Researcher: The target is a bacterial DNA-binding protein, or possibly one domain of it, and the binder is a nanobody.

Target sequence: MSIPESVFTRLSAELPPVVARAAVPRLLGGLISAGTLANEDSAGTGPAGRFYLGKKAAYEREALVAWLRDRLSASKKAKPGRREAA

Starting nanobody: QVQLAESGGGLVQAGGSLRLSCAASGRTLRSWGMGWFRQAPGKERDFVAGIIIELGLTYYADSVKGRFTITRDNYKNTLYLQMDSLKPEDTAVYYCKGTYGTDDDDDIADVWGQGTLVTVSS

Structure prediction before any mutation:
């Protein structure tokens, strides 16, 4: 839920430039599942600029991190972000 | 299925130190992330420190940065939290969390310990 801003800076520096959806859980330490990303993409609320390498969905690192920051930032203004812990 | 058990809590004076341990038992799954959370009476469970295992990335809540250190023993699957310069506001039940991959690429499993009490007296 509330993750320090420095994590997003570190992810921007350390993630590969292109991230396959299937690799997201491993590379993000389980903060987001591949299923969550697929659902958000289907709903139109996923990371911007999703593209495909063959049949595999992928994201540019910067778009993925920006999307993740919106969902998990400790400084984010979202009111009900505590529900995941339950 | 994995079970997590915290230990090392207790009563300590302000300025003191404690080291918490979190041991995994049961079937060992590949861990993708682990962390520590705490809950003071009447408050929500707050993030303390975490580790993204693949990247070797450790991160901390601002309130503990510079005082607490998270480490992991890869051989023992044990997570540690070294707590230095403790303050009365660090008083809480501390919980270990592990996030594990399942056989399904879409699934993760979060596992929580039952908690260990840390009391810091002034």
């Amino acid at each position: 839920m509330s993750i320090p801003e420095s994590v997003f800076t570190r992810l921007s520096a350390e993630l590969p430039p292109v991230v396959a959806r299937a690799a997201v859980p491993r590379l993000l330490g389980g903060l987001i599942s591949a299923g969550t990303l697929a659902n958000e993409d289907s709903a139109g609320t996923g990371p911007a600029g999703r593209f495909y390498l063959g049949k595999k969905a992928a994201y540019e690192r910067e778009a993925l991190v920006a999307w993740l920051r919106d969902r998990l930032s400790a400084s984010k203004k979202a009111k009900p972000g505590r529900r995941e812990a339950a | 299925q994995v079970q997590l058990a915290e230990s090392g809590g207790g009563l300590v004076q302000a300025g003191g130190s404690l080291r918490l341990s979190c041991a995994a038992s049961g079937r060992t799954l590949r861990s993708w992330g682990m962390g520590w959370f705490r809950q003071a009476p009447g408050k929500e469970r707050d993030f303390v420190a975490g580790i993204i295992i693949e990247l070797g990335l450790t991160y901390y809540a601002d309130s503990v940065k510079g005082r607490f250190t998270i480490t992991r023993d890869n051989y023992k699957n044990t997570l540690y939290l070294q707590m230095d310069s403790l303050k009365p506001e660090d008083t809480a039940v501390y919980y270990c969390k592990g996030t594990y991959g399942t056989d399904d690429d879409d699934d993760i499993a979060d596992v929580w310990g039952q908690g260990t009490l840390v009391t810091v007296s002034s």

Where is the site?

Modeller: It spans helices and loops near the target's N-terminus, including Val7, Arg10 and the stretch from Pro25 to Ser33. Nanobody numbering here is simply sequential. All structures and binding effects are computed from modelled interfaces, not measured.

Researcher: Each design edits the parent, our best binder so far. Would isoleucine 52 to leucine with tyrosine 59 to valine, both in CDR2, be a step backward?

Modeller: Yes, predicted binding worsens. Ile52 lies against the target's Leu28 and Gly29, whereas leucine keeps only Leu28. Valine still reaches the target's Val7, as tyrosine does. The pose shifts, bringing the binder's Glu54 and Leu55 against the target's Leu27, but that apparently fails to compensate. The parent stays.

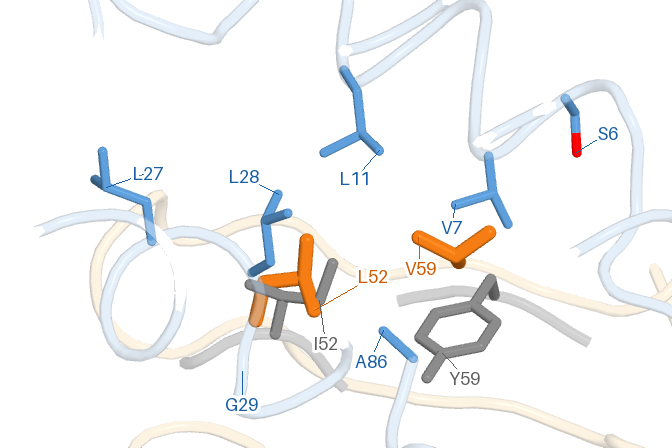
Isoleucine 52 to leucine and tyrosine 59 to valine near target Val7, Leu28 and Gly29, with old side chains gray, new ones orange and target residues blue. Dashes in these pictures mark polar contacts in a single prediction; the text follows the consensus of the predictions, so the two can differ.

Researcher: I'm planning isoleucine 52 to leucine, leucine 57 to histidine and aspartate 105 to phenylalanine. What happens to binding?

Modeller: Predicted binding decreases sharply. In the parent, Leu57 rests against the target's Arg10, while Asp105 in CDR3 has no steady partner. The variant has no reliable placement, so its contacts cannot show which edit is responsible.

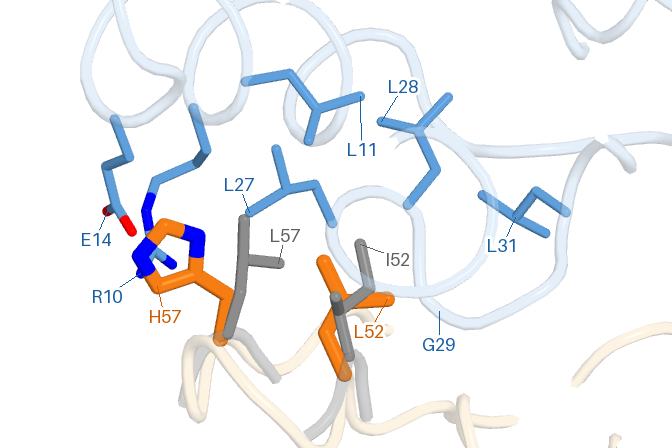
Isoleucine 52 to leucine and leucine 57 to histidine, laid onto the parent's pose near target Arg10, Leu28 and Gly29.

Researcher: If we changed glutamate 54 to arginine, tyrosine 59 to tryptophan and aspartate 105 to valine, would binding suffer?

Modeller: Yes, it is predicted to suffer badly. The binder's Glu54 forms a salt bridge with the target's Arg26, and arginine would turn that attraction into repulsion. That is a plausible cause, but the ring beside the target's Val7 grows too, and the docking is too uncertain to separate the edits.

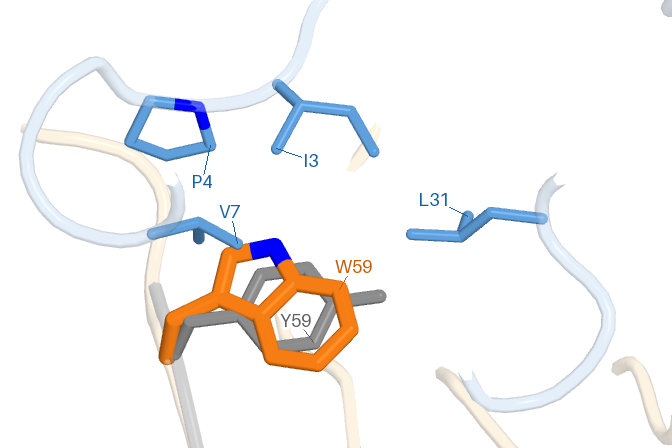
Tyrosine 59 to tryptophan, laid onto the parent's pose near target Pro4 and Val7.

Researcher: Would the binder bind better or worse after isoleucine 52 to tryptophan alone?

Modeller: Far worse, by prediction, and with no dependable pose. Isoleucine fits against the target's Leu28 and Gly29. Glycine has no side chain, so this contact lies close to the target's backbone, where a large double ring probably lacks room.

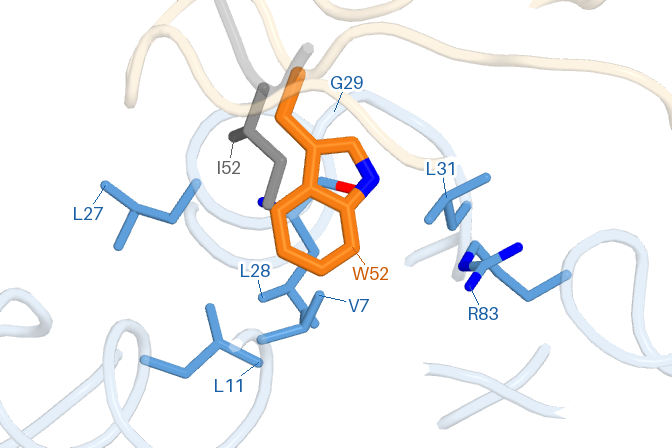
Isoleucine 52 to tryptophan near target Leu27, Leu28 and Gly29.

Researcher: Would threonine 99 to leucine, in CDR3, be a step backward?

Modeller: Yes, a large one in the predictions. Thr99 sits against the target's Gly30, and with leucine no convincing complex emerges. Leucine is longer and lacks the hydroxyl, so I suspect crowding, a loss of polarity, or both.

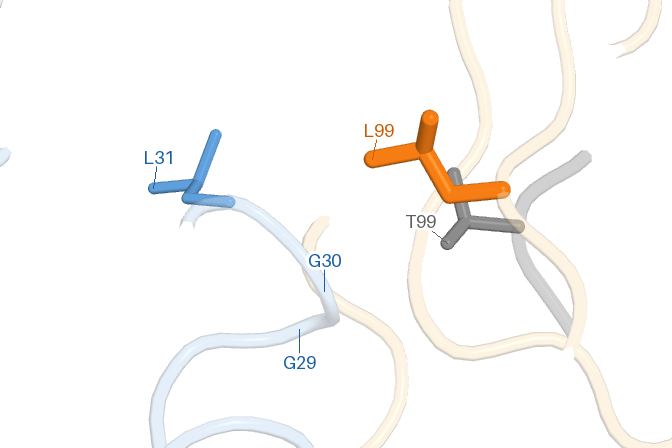
Threonine 99 to leucine near target Gly29, Gly30 and Leu31.

Researcher: I'm planning leucine 57 to tryptophan. What happens to binding?

Modeller: It is expected to fall steeply. Leucine meets the target's Arg10, whose hydrocarbon stem can suit a nonpolar neighbour. Tryptophan can stack on arginine in other settings, but here the pose becomes unreliable, perhaps because the ring is too bulky against this helix.

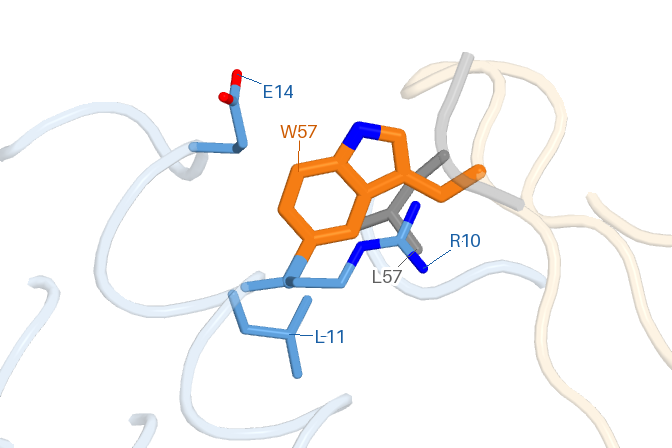
Leucine 57 to tryptophan near target Arg10, Leu11 and Glu14.

Researcher: With tryptophan 32 to leucine and leucine 55 to glycine, would binding suffer?

Modeller: Yes, severely, according to the prediction. Trp32 in CDR1 covers the target's Pro25, Arg26 and Gly29, while Leu55 grazes its Leu11, Glu14, Leu15 and Leu27. Both edits remove nonpolar surface, which may be why the variant finds no settled position.

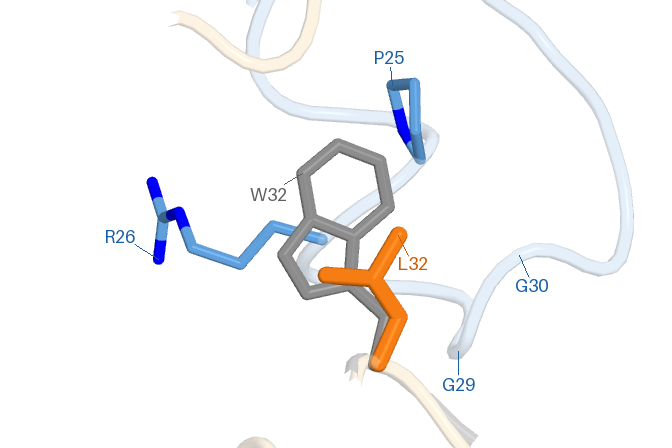
Tryptophan 32 to leucine, laid onto the parent's pose near target Pro25, Arg26 and Gly29.

Researcher: Better or worse after isoleucine 52 to aspartate and isoleucine 108 to methionine?

Modeller: Much worse, the model suggests, with no trustworthy pose. Aspartate would put a charge beside the target's Leu28, where shedding water is costly. Methionine replaces a compact CDR3 side chain, nestled against the target's Pro25, Gly30 and Ser33, with a more flexible one. Either could hurt.

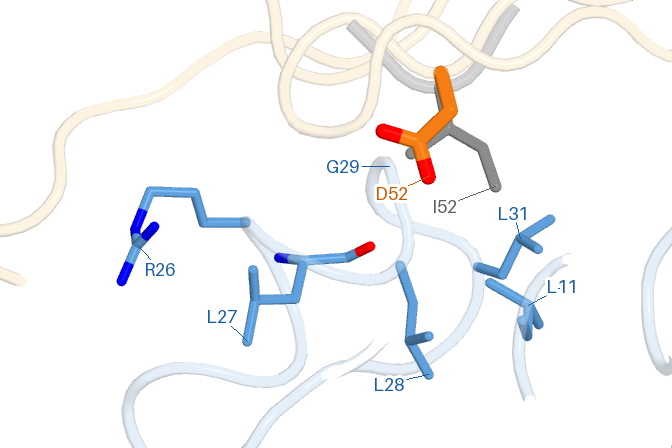
Isoleucine 52 to aspartate, laid onto the parent's pose near target Leu28, Gly29 and Leu31.

Researcher: Would leucine 55 to tyrosine, leucine 57 to phenylalanine and tyrosine 59 to histidine be a step backward?

Modeller: Yes, predicted binding worsens greatly. In the parent these residues line the target's helix from Val7 to Glu14. Two new rings may overcrowd that face, and histidine offers Val7 a smaller, more polar partner, but no clear pose is available to check this.

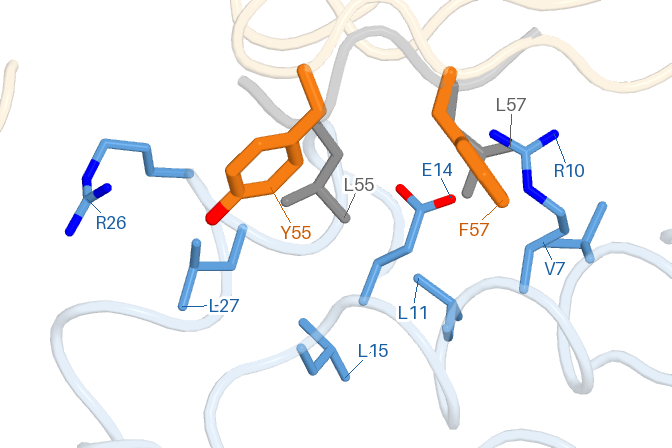
Leucine 55 to tyrosine and leucine 57 to phenylalanine, laid onto the parent's pose near target Arg10, Leu11, Glu14 and Leu15.

Researcher: I'm planning glycine 33 to arginine, glycine 56 to leucine and isoleucine 108 to valine. What happens?

Modeller: Computed binding drops heavily, and the placement is uncertain. The binder's Gly33 and Gly56 just brush the target's Gly29 and Arg10, respectively. Adding side chains could cause clashes or strain the loops, while valine shortens the group facing the target's Pro25.

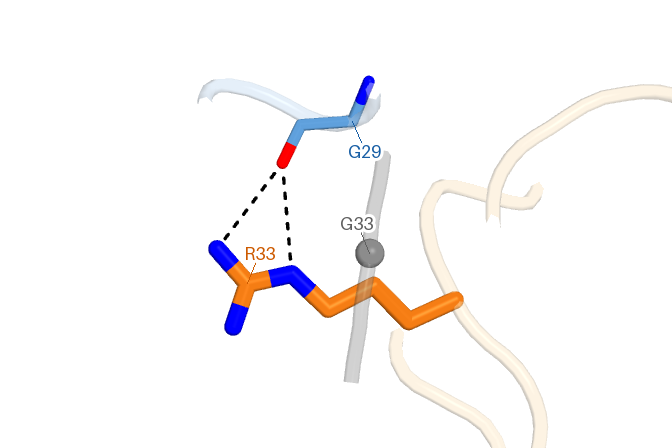
Glycine 33 to arginine near target Gly29.

Researcher: If we changed glycine 56 to proline, leucine 57 to valine and aspartate 105 to histidine, would binding suffer?

Modeller: Yes, it is predicted to suffer. Proline restricts the backbone beside the target's Arg10, valine has less reach toward that residue, and position 105 has no steady contact to lose. The new pose is doubtful, so the cause stays open.

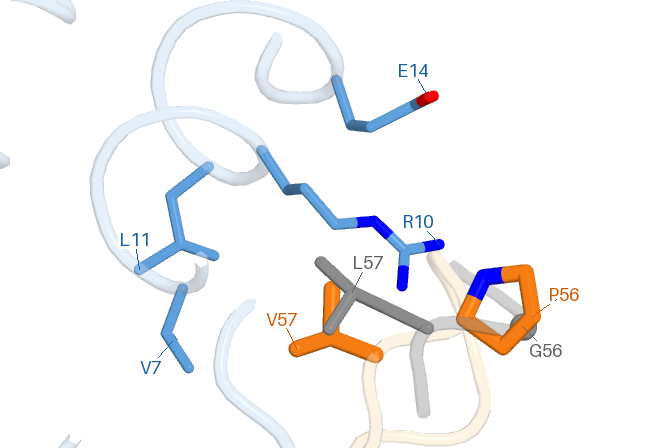
Glycine 56 to proline and leucine 57 to valine near target Arg10, Leu11 and Glu14.

Researcher: Better or worse after isoleucine 52 to phenylalanine and tyrosine 59 to lysine?

Modeller: Far worse in the model, with no credible docking. Phenylalanine may crowd the target's Leu28 and Gly29, as I suspect tryptophan does, and lysine replaces the ring at the target's nonpolar Val7 with a charged chain.

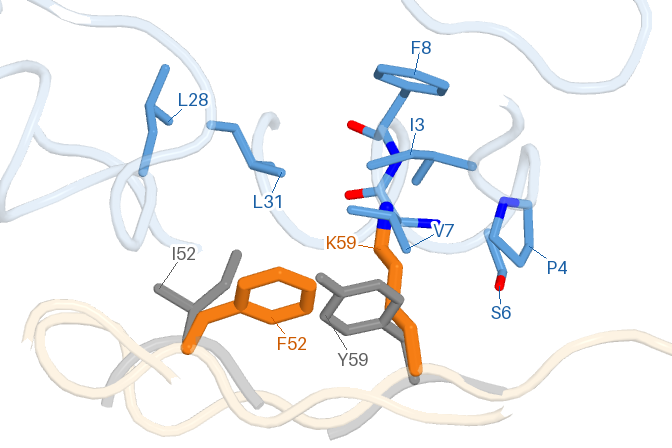
Isoleucine 52 to phenylalanine and tyrosine 59 to lysine, laid onto the parent's pose near target Val7, Leu28 and Leu31.

Researcher: Would tryptophan 32 to glutamate, isoleucine 52 to glutamate and isoleucine 108 to leucine be a step backward?

Modeller: Yes, a big predicted step back, leaving the pose unresolved. These residues surround the target's Pro25 to Gly30 stretch. Although the target's Arg26 might welcome an acid, the glutamates replace nonpolar contacts with its Pro25, Leu28 and Gly29, probably a poor exchange.

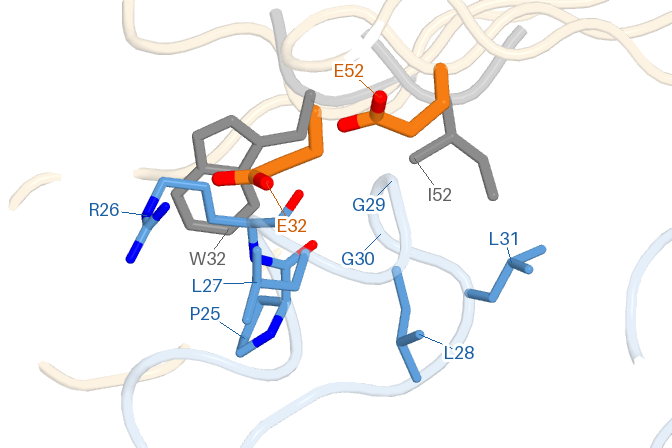
Tryptophan 32 to glutamate and isoleucine 52 to glutamate, laid onto the parent's pose near target Pro25, Arg26, Leu28 and Gly29.

Researcher: I'm planning leucine 57 to valine by itself. What happens to binding?

Modeller: Predicted binding decreases sharply, and the pose cannot be trusted. Valine may be too short to keep leucine's contact with the target's Arg10. Since tryptophan also does badly, the position seems to need an intermediate size. The contacts don't explain why valine fares less badly alongside the edits at 56 and 105.

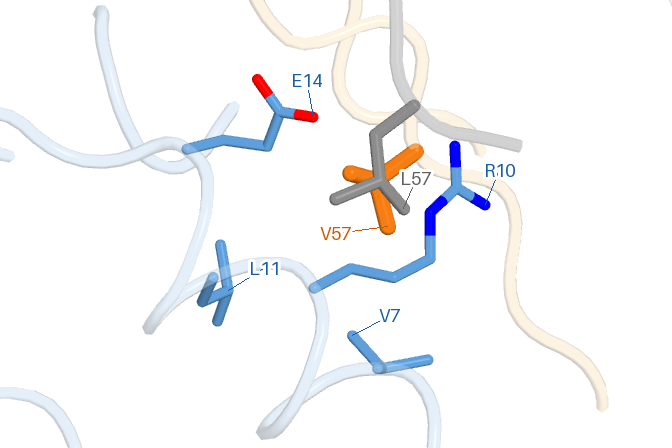
Leucine 57 to valine near target Val7, Arg10 and Leu11.

Researcher: With threonine 99 to glycine and aspartate 106 to glutamine, would binding suffer?

Modeller: Yes, it is expected to suffer greatly. Glycine removes the side chain facing the target's Gly30 and may loosen CDR3. Glutamine removes a charge that only skims the target's Ser33, Ala34 and Gly35. Without a reliable structure, neither can be singled out.

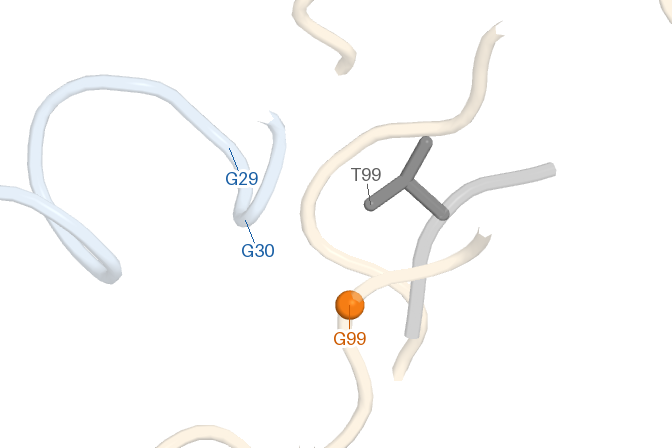
Threonine 99 to glycine near target Gly29 and Gly30.

Researcher: Better or worse after threonine 99 to serine?

Modeller: Better, by prediction. Threonine presses against the target's Gly30, whereas serine only lightly touches Gly29 and Gly30. Dropping a methyl group while keeping the hydroxyl may let the binder settle more comfortably. A small polar side chain would also fit the losses in the leucine and glycine designs. This becomes the parent.

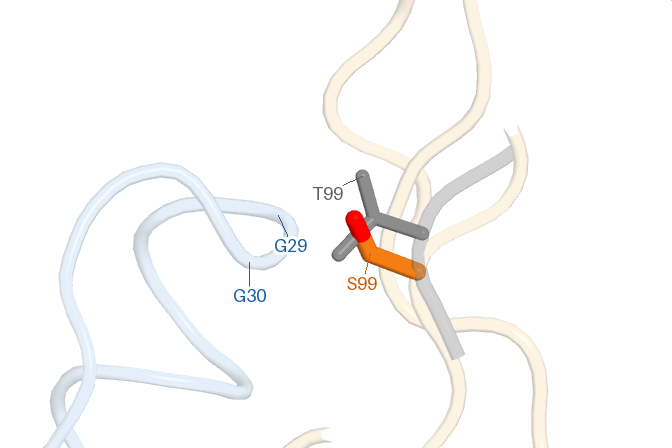
Threonine 99 to serine near target Gly29 and Gly30.

Researcher: Would tryptophan 32 to tyrosine with leucine 57 to isoleucine be a step backward?

Modeller: No, a predicted step forward. Tyrosine keeps tryptophan's contacts with the target's Pro25, Arg26 and Gly29, so a smaller aromatic ring appears sufficient. Isoleucine, leucine's size but differently branched, keeps the target's Arg10 and adds Leu11. The binder's Leu55 also now rests on the target's Leu15. Fuller nonpolar packing may explain the gain, though neither edit is isolated. Both join Ser99 in the parent.

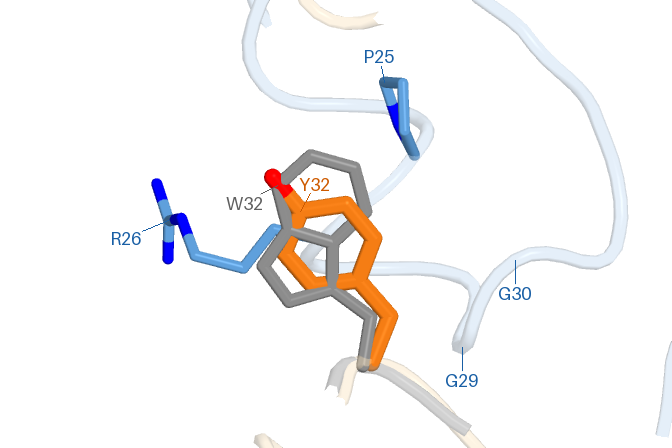
Tryptophan 32 to tyrosine near target Pro25, Arg26 and Gly29.

Researcher: I'm planning serine 31 to alanine, aspartate 105 to leucine and aspartate 106 to tyrosine. What happens to binding?

Modeller: Predicted binding increases. Position 31 has no steady contact before or after, while Leu105 gains a light touch on the target's Ala22, Pro25 and Ala34. Asp106 only grazes those residues, but Tyr106 lies against the target's Arg21, Ala34 and Gly35, with backbone-to-backbone hydrogen bonds to the latter two. The binder's Gly33 also gains a backbone hydrogen bond with the target's Gly29. Replacing acids may let CDR3 lie closer to this alanine-rich surface, but the credit belongs to the set, and all three edits are kept.

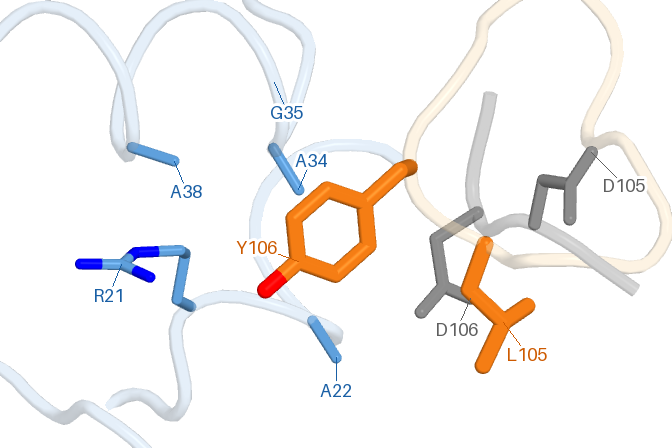
Aspartate 105 to leucine and aspartate 106 to tyrosine near target Arg21, Ala22, Ala34 and Gly35.

Researcher: Which design is best overall?

Modeller: That one, carrying Ala31, Tyr32, Ile57, Ser99, Leu105 and Tyr106. It is predicted to bind far better than the start, and its modelled interface is confident.

Final nanobody: QVQLAESGGGLVQAGGSLRLSCAASGRTLRAYGMGWFRQAPGKERDFVAGIIIELGITYYADSVKGRFTITRDNYKNTLYLQMDSLKPEDTAVYYCKGSYGTDDLYDIADVWGQGTLVTVSS

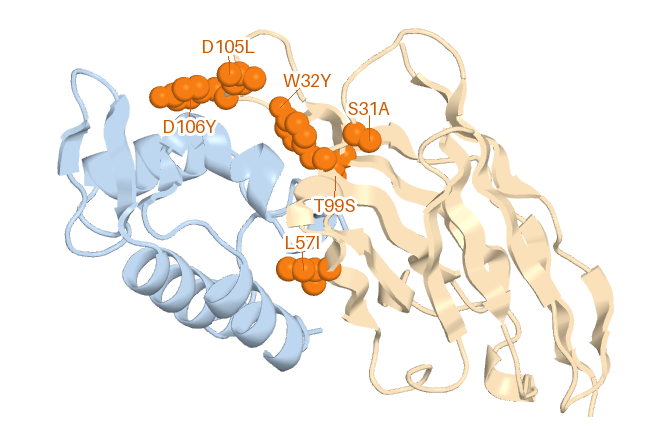
The whole final complex, with the target pale blue, the binder pale orange and side chains that differ from the start as orange spheres.

Researcher: What does this target want from a binder?

Modeller: The predictions favor a close fit around the target's Pro25 to Gly30 stretch. On the binder, that means an aromatic ring at 32, isoleucine at 52 and 108, a small serine at 99, and glycine at 33, whose backbone bonds to the target. Glu54 pairs with the target's Arg26, although the binder's Arg30 also sits near that positive charge, a possible liability left untested.

Along the target's first helix, they favor medium-sized nonpolar side chains: Leu55 against Glu14 and Leu15, and Ile57 against Arg10, Leu11 and Glu14. The binder's Tyr59 covers the target's Pro4 and Val7, and framework Phe47 meets its Met1. In CDR3, the favored design has leucine and tyrosine instead of acids at 105 and 106, extending the interface to the target's Arg21, Ala34 and Gly35.

The clearest things to avoid, each predicted to be very costly alone, are tryptophan at 52 or 57, valine at 57 and leucine at 99. Charges on the nonpolar contacts, a positive charge at 54 and replacements for the glycines at 33 and 56 also look unfavorable, though that evidence comes only from combined edits.